# Designing a minibinder against a Rhodobacterales DUF6455 domain-containing protein

Our target was a DUF6455 domain-containing protein from Rhodobacterales.

Target sequence: MTNILKLGHPERHFWLTRSVARVMGLNLSECIHSGHLSAQDYSAMVTHCRTCAHADACERWLARQFDESETGPKDCVNADILCQLRQKTSRRRPS

Starting binder: DEFDEDEDEIALFISLDIAANSGSFPEVLQSEKVAKKLIKFLERVKKSGKKSSSAIYHLRFIRTNLRGNINNPEIYKLLAALL

The predicted pose of the binder on its target:
Amino acid sequence: MTNILKLGHPERHFWLTRSVARVMGLNLSECIHSGHLSAQDYSAMVTHCRTCAHADACERWLARQFDESETGPKDCVNADILCQLRQKTSRRRPS
Amino acid sequence: DEFDEDEDEIALFISLDIAANSGSFPEVLQSEKVAKKLIKFLERVKKSGKKSSSAIYHLRFIRTNLRGNINNPEIYKLLAALL
Repeated sequence: MTNILKLGHPERHFWLTRSVARVMGLNLSECIHSGHLSAQDYSAMVTHCRTCAHADACERWLARQFDESETGPKDCVNADILCQLRQKTSRRRPS
Repeated sequence: DEFDEDEDEIALFISLDIAANSGSFPEVLQSEKVAKKLIKFLERVKKSGKKSSSAIYHLRFIRTNLRGNINNPEIYKLLAALL
């Protein structure tokens, strides 16, 4: 049995992670500045995204987004942390 | 080794994103260590011969945040060749 984990390309998955966050109304570097996210957490999110088997579907999802979305693409591996970050920054929006 | 390069690239992109958000992008590139990592990334994109959506995103992000303020001519040369 092979134990080698194949990870997606770093430049692709950084772009995907940042883009999904932006569609969800999140600026991850501002989350770091505000103390809601560490640089290590940001790195972990990107690495998590690199384990995702659905990068092409994620890109198609991004292409369909015109307005802010409350959730990310289906089965996003970062869904929980992105949702938590939205909750922590919700003071600037309704809900 | 290849795993280390991936980690270096992720750290680079995060550092540049943080610097762009704080308006310190040109200052962070005064670091020889950061500038060398950026040059390494740009050379890899050049050698690949393909410009994926992610590569185009990164090239435009870097150009926008440089705003003509960098003193590293190699970075400008690579960006001009790629854009």

Every structure and outcome here came from computational prediction, not from measurement.

## K36R

We began with binder Lys36, which sat in helix 3 and made no steady contact with the target. So here's the deal with K36R: it was predicted to bind about the same, and we kept the starting design. Arginine found no partner either, so this was probably just one positive charge replacing another outside the interface.

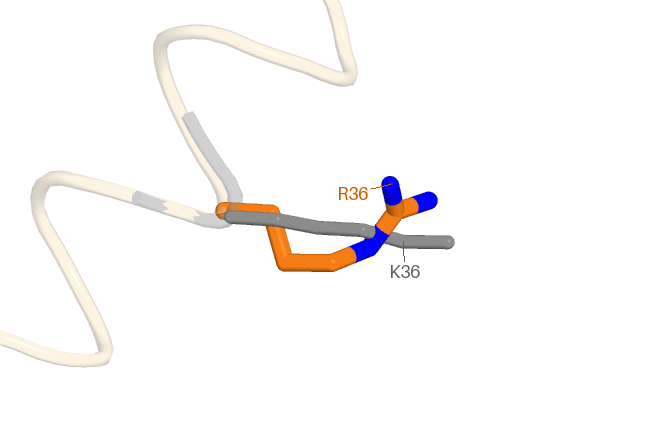
K36R has no target residue close enough to draw; in the close-ups, old side chains are gray, new ones orange and target residues blue. The close-ups each come from a single predicted structure, whose polar contacts are dashed; the text goes by what most predictions agree on, which may be fewer bonds.

## E9A

Binder Glu9, in helix 1, lay near a like charge, target Glu11. With E9A applied, predicted binding went down sharply. Alanine made no steady contact, and although binder Asp17 gained a hydrogen bond to target Ser29, binder Ser53 and Ser54 slipped off target Trp15. You might have expected removing a repulsion to help; perhaps the distant losses mattered more.

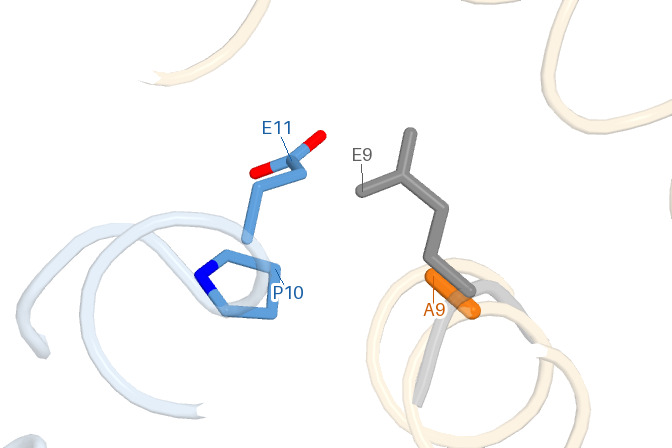
E9A, with target Pro10 and Glu11.

## I70E

Binder Ile70 sat in a loop, with no lasting target contact. The I70E mutant preserved predicted binding and was not carried forward. Glutamate stayed clear of the target too, which likely explains why so different a side chain mattered so little.

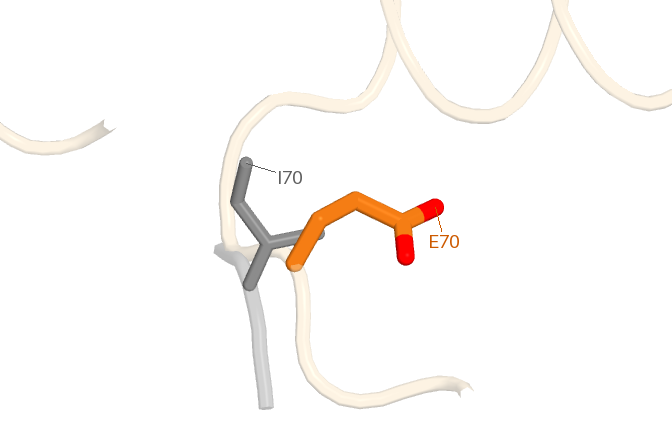
I70E, with no target residue near enough to show.

## Y57D

In helix 4, binder Tyr57 packed against target Trp15 and Arg18 and hydrogen-bonded to that arginine. The Y57D mutant was expected to bind much as the best design so far did, and we kept tyrosine. Aspartate touched only Trp15, but binder His58 and Phe61 also settled against that ring, possibly offsetting the lost Arg18 contacts.

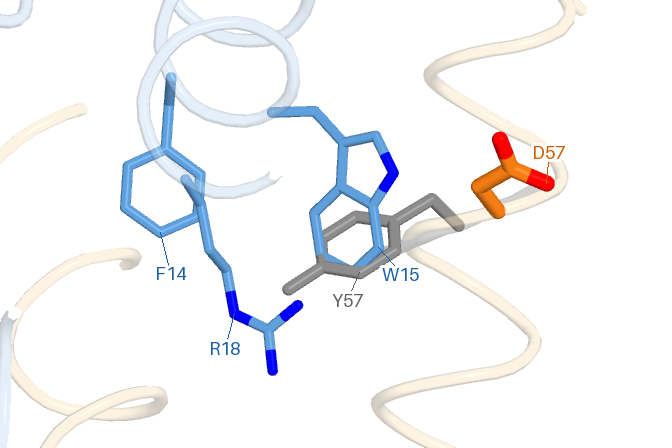
Y57D, with target Phe14, Trp15 and Arg18.

## E9K/D17W/S53V

Now, three substitutions together. Binder Glu9 neighbored target Glu11, and binder Ser53, in helix 4, rested on target Trp15. Binder Asp17, in helix 1, packed on target Phe14, formed a salt bridge with Arg18 and hydrogen-bonded to Tyr42.

This combination greatly weakened predicted affinity. No reliable bound arrangement emerged. Losing the salt bridge was a plausible cause, but we could not separate the three changes.

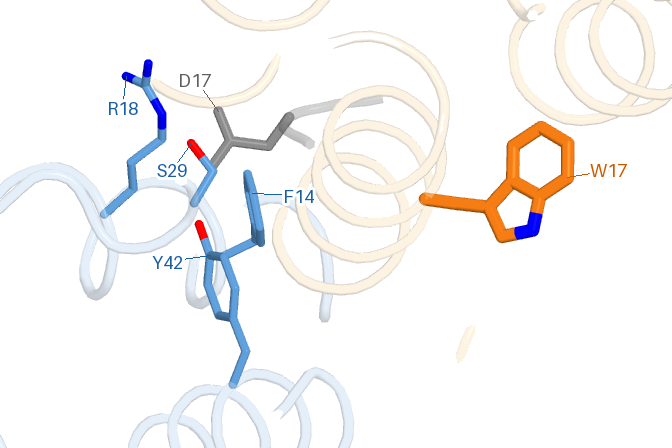
D17W, laid onto the earlier design's pose, with target Phe14, Arg18, Ser29 and Tyr42.

## Y57I

Back to binder Tyr57, with its contacts to target Trp15 and Arg18. The story with Y57I was that it bound worse in the prediction. Like aspartate, isoleucine kept Trp15 and let go of Arg18. This time, though, binder Ser54 also left Trp15, and neither His58 nor Phe61 moved in. I'd suspect that thinner coverage of the tryptophan.

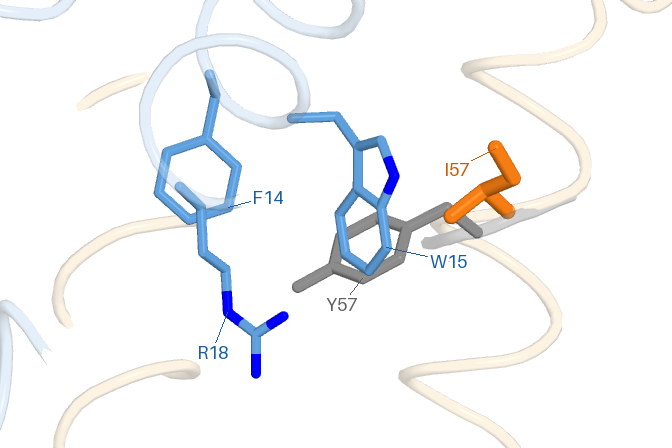
Y57I, with target Phe14, Trp15 and Arg18.

## I10Y/D17Y/S53F

Binder Ile10, in helix 1, nestled against target Pro10, Ser43 and Val46. Binder Asp17 paired with target Arg18, and binder Ser53 touched target Trp15. When all three became aromatic, computed binding fell steeply. The binder could not be placed with confidence. The rings may have crowded the interface, though the salt bridge was also gone and no single substitution could be blamed.

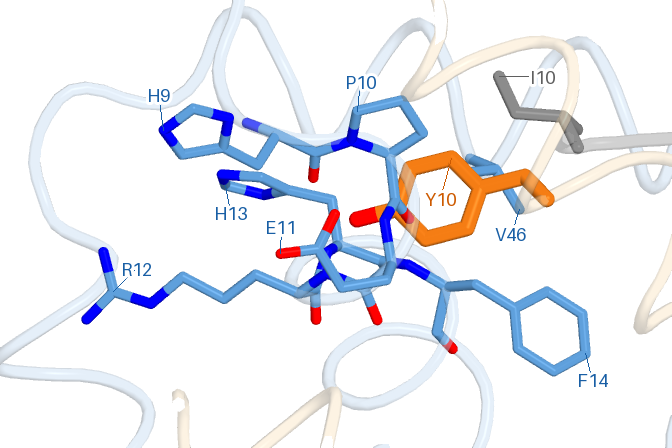
I10Y, laid onto the earlier design's pose, with target His9, Pro10, Glu11, Arg12, His13, Phe14 and Val46.

## F3Y

At the start of helix 1, binder Phe3 just grazed target Leu7. For mutant F3Y, modelled binding was essentially unchanged, so phenylalanine stayed. Tyrosine held no steady contact, suggesting that its extra hydroxyl had nothing to offer at this edge.

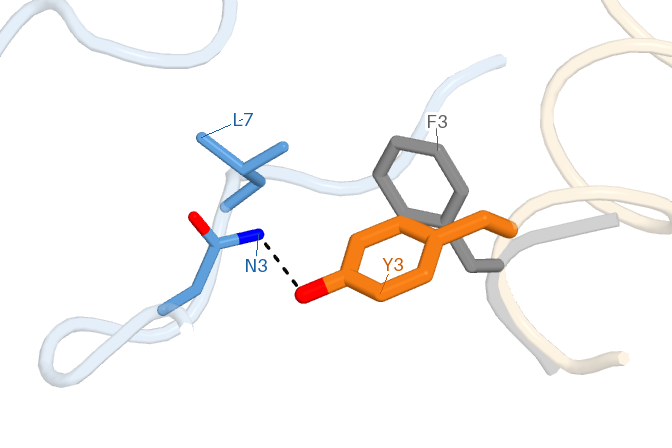
F3Y, with target Asn3 and Leu7.

## D17F/S53E/F61L

Binder Asp17 and Ser53 met target Arg18 and Trp15, respectively, while binder Phe61, in helix 4, brushed Arg18. The D17F/S53E/F61L mutant was predicted to bind far less avidly than the best design so far. Again there was no trustworthy complex. An aromatic ring in place of Asp17 was a recurring suspect, but position 53 had changed each time too.

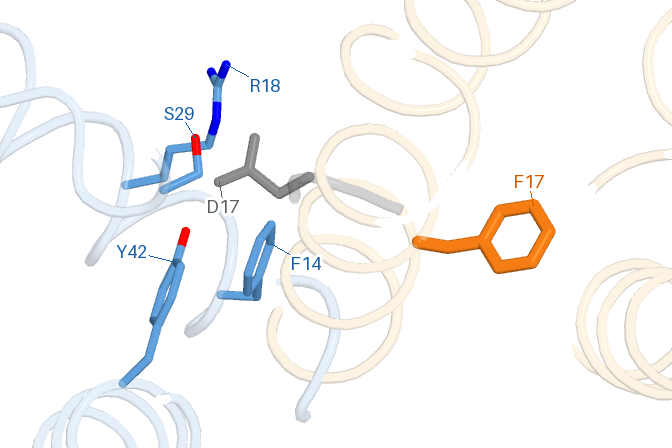
D17F, laid onto the earlier design's pose, with target Phe14, Arg18, Ser29 and Tyr42.

## D6A/E7Q/K33R

In helix 1, binder Asp6 packed against target Pro10 and Arg50, forming a salt bridge with the latter, while binder Glu7 skimmed target Ser43. Binder Lys33, in helix 3, had no steady partner. Note what this trio did: it improved predicted affinity and became the best design so far.

Ala6 kept the Pro10 contact but gave up Arg50, Gln7 hydrogen-bonded to target Thr47, and Arg33 remained out of contact. Binder Phe3 also packed onto Thr47, and binder Asp17 bonded to target Ser29 through both backbone and side chain. Shedding two negative charges may have let helix 1 seat better, though no substitution could take the credit alone.

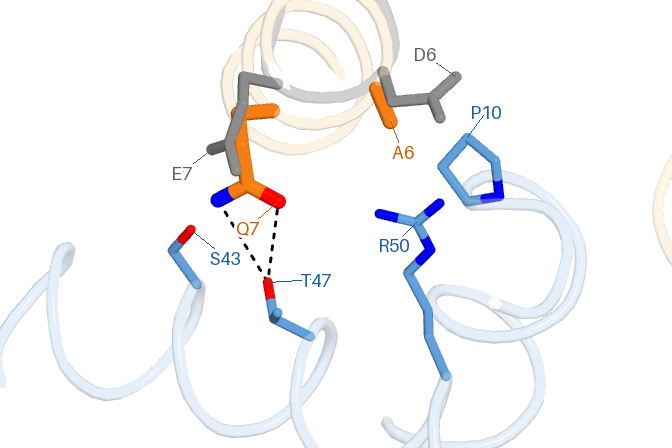
D6A and E7Q, with target Pro10, Ser43, Thr47 and Arg50.

## I10Q

Building on that design, we came to binder Ile10, which packed against target Pro10, Ser43 and Val46. Here's how I10Q came out: it was predicted to bind far worse. Glutamine hydrogen-bonded to target Ser43, Thr47 and Arg50 and still touched Val46, but it left Pro10, and binder Phe3 and Gln7 lost Thr47. A polar group must shed water to enter an interface, and its new bonds apparently did not make up for the hydrophobic fit.

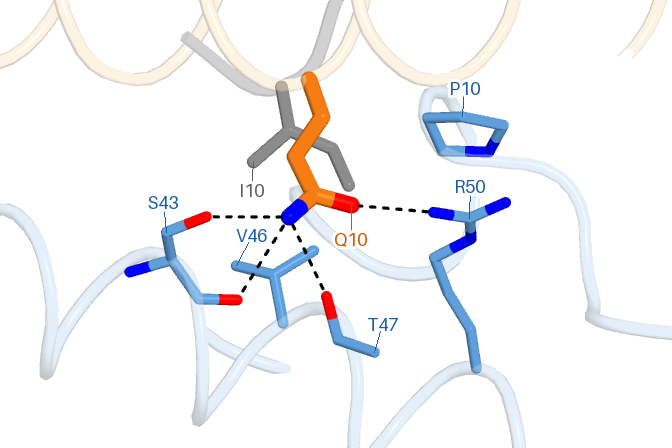
I10Q, with target Pro10, Ser43, Val46, Thr47 and Arg50.

## Y57H

Binder Tyr57 now lay against target Phe14, Trp15 and Arg18, still hydrogen-bonding to the arginine. On applying Y57H, we saw predicted binding go down. Histidine retained only Trp15. Binder Phe61 reached that ring, but Ser53 and Ser54 came away. The Arg18 bond alone seemed an unlikely explanation, since Y57D had lost it harmlessly. What set histidine and isoleucine apart from aspartate included losing the contact between Ser54 and Trp15.

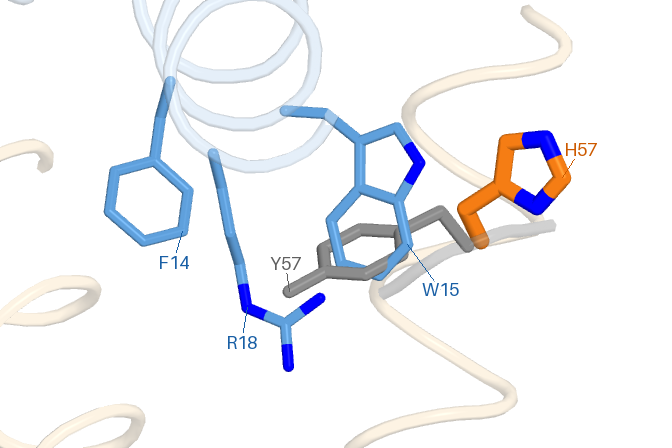
Y57H, with target Phe14, Trp15 and Arg18.

## A6R/N21Y/F41D

Binder Ala6 touched target Pro10. Further along helix 1, binder Asn21 hydrogen-bonded to target Asn27 and Glu30 and rested on Ser29, while binder Phe41, in helix 3, packed against target Glu11. For this triple mutant, predicted binding was greatly diminished. With no dependable placement, we could only speculate: Arg6 might repel target Arg50, Asp41 might repel target Glu11, and Tyr21 might not fit asparagine's polar site.

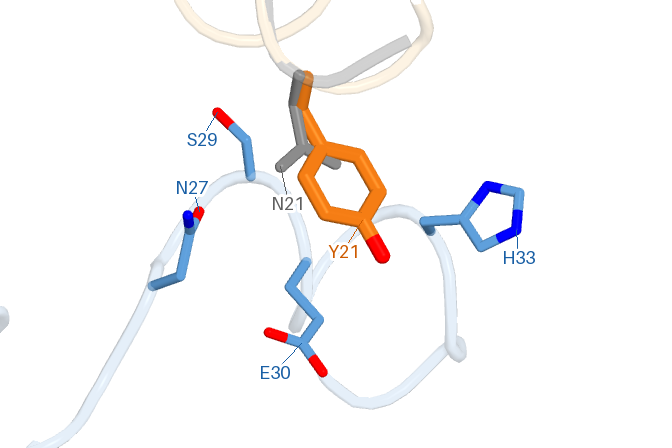
N21Y, with target Asn27, Ser29, Glu30 and His33.

## I18L/N21S/F61V

Binder Ile18, in helix 1, packed on target Ile32 and made a backbone hydrogen bond to Ser29. Binder Asn21 bonded to target Asn27 and Glu30, and binder Phe61 lightly touched target Arg18. This mutant was expected to bind less avidly than the best design so far.

Leu18 packed on Ser29 and Ile32, Ser21 made only glancing contacts, and Val61 had no steady partner. Binder Asp17 also lost its salt bridge and its bonds to Ser29. Serine may have been too short to sustain this polar network, although the other substitutions could have contributed.

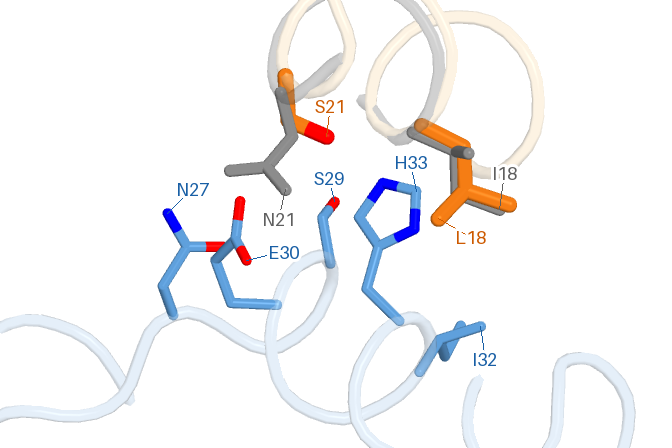
I18L and N21S, with target Asn27, Ser29, Glu30, Ile32 and His33.

## F13E

Binder Phe13, in helix 1, leaned on target Glu11 and Phe14. The point to note on F13E was a severe weakening of predicted affinity. No convincing complex formed in the model. The substitution probably cost twice over, removing aromatic packing and putting a negative charge beside Glu11.

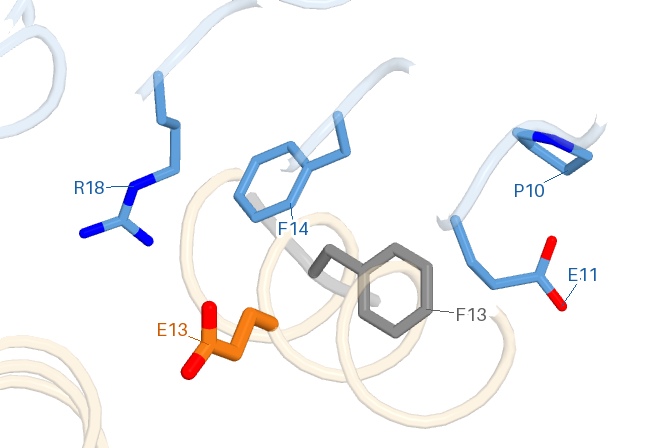
F13E, with target Pro10, Glu11, Phe14 and Arg18.

## F3M/A6G/Q7R

Early in helix 1, binder Phe3 packed on target Leu7 and Thr47, binder Ala6 touched target Pro10, and binder Gln7 hydrogen-bonded to Thr47. So how did F3M/A6G/Q7R fare? It was modelled to bind much worse.

Met3 kept only Leu7, Gly6 scarcely reached the target, and Arg7 had no steady contact. Binder Asp17 lost target Ser29 as well. Releasing Thr47 and adding a helix-weakening glycine may together have loosened this end.

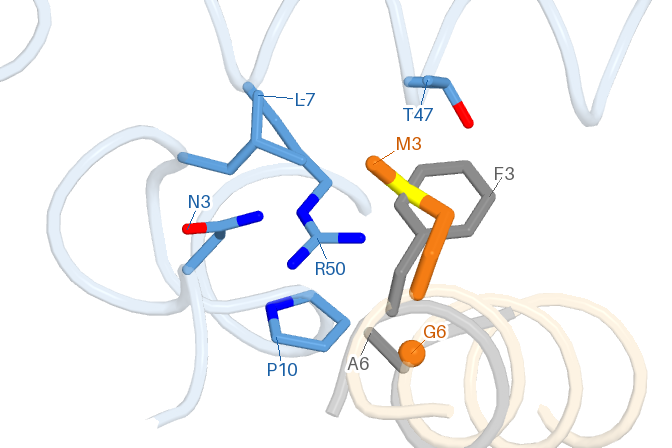
F3M and A6G, with target Asn3, Leu7, Pro10, Thr47 and Arg50.

## D17K

Here binder Asp17 changed on its own. It had packed on target Phe14, paired with Arg18 and hydrogen-bonded to Ser29 and Tyr42. With D17K in place, predicted binding plunged, and the binder's position became uncertain. Lysine presumably turned attraction to Arg18 into repulsion. That strengthened the suspicion that losing aspartate had hurt the earlier aromatic designs too.

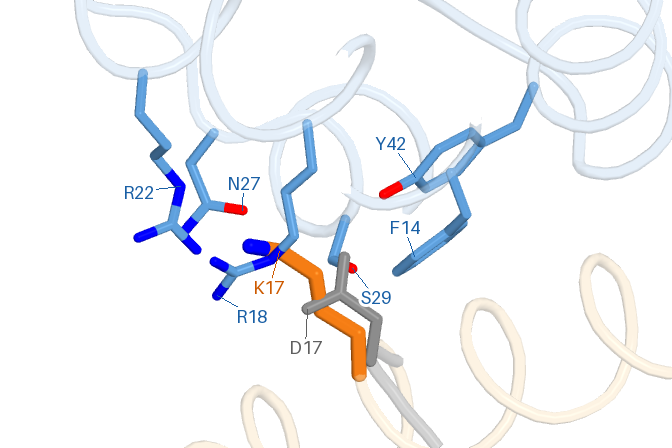
D17K, laid onto the earlier design's pose, with target Phe14, Arg18, Arg22, Asn27, Ser29 and Tyr42.

## H58F

Binder His58, in helix 4, packed against target Glu11 and Phe14 and hydrogen-bonded to the Glu11 backbone. Mutant H58F showed enhanced binding in the prediction, and we carried it forward.

Phenylalanine gave up the hydrogen bond, kept both packing partners and added target Trp15. Binder Ser52 and Ser54 gained contacts with target Arg12 and Leu16, respectively, though some packing elsewhere was lost. A nonpolar ring likely suited this aromatic patch better than polar histidine did.

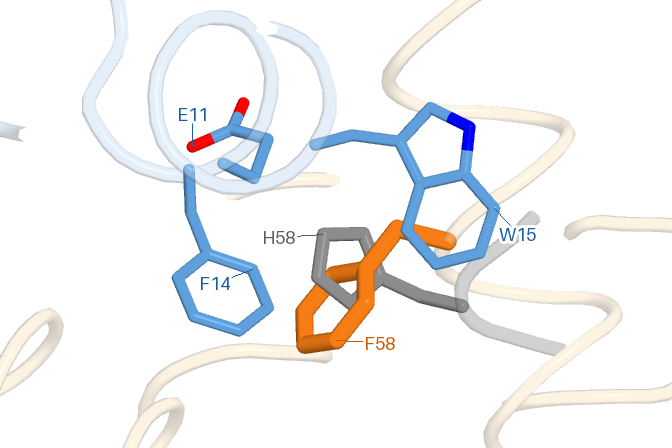
H58F, with target Glu11, Phe14 and Trp15.

## What this target wants from a binder

The best design overall carried D6A/E7Q/K33R/H58F. It was predicted to bind far better than the start, with a confidently modelled interface.

Final binder: DEFDEAQDEIALFISLDIAANSGSFPEVLQSERVAKKLIKFLERVKKSGKKSSSAIYFLRFIRTNLRGNINNPEIYKLLAALL

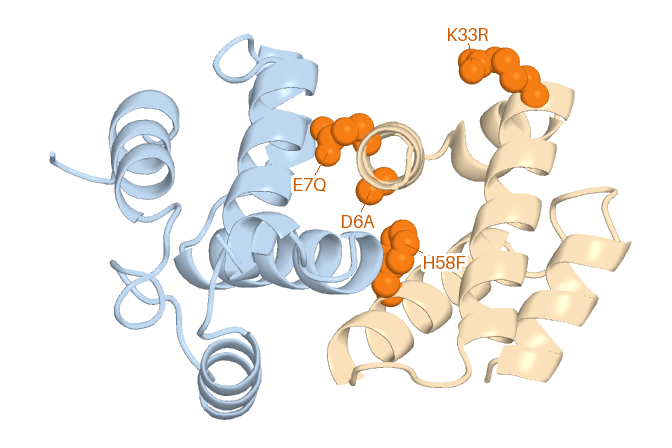
The final complex, with the target pale blue, the binder pale orange and side chains that differ from the start as orange spheres.

So what should you take home? Binder helices 1 and 4 carried most of the interface, helped by Phe41 and Arg44 of helix 3 against target Glu11. The predictions favored a hydrophobic side chain at binder position 10, against target Pro10 and Val46, and phenylalanines at 13 and 58, around target Phe14. They also favored keeping target Trp15 covered by binder Ser54, Tyr57 and Phe58.

On the polar side, they favored aspartate at binder position 17, facing target Arg18, Ser29 and Tyr42. Evidence for Asn21, Ala6 and Gln7 came only from combined substitutions, but pointed to amides at 7 and 21 and a small side chain at 6. Binder positions 36 and 70 tolerated the changes tried.

The predictions argued against glutamine at binder position 10, an acid at 13, lysine or probably a bulky ring at 17, isoleucine or histidine at 57, and trimming Glu9 to alanine. Above all, at positions 10 and 58 they favored nonpolar packing over extra hydrogen bonds.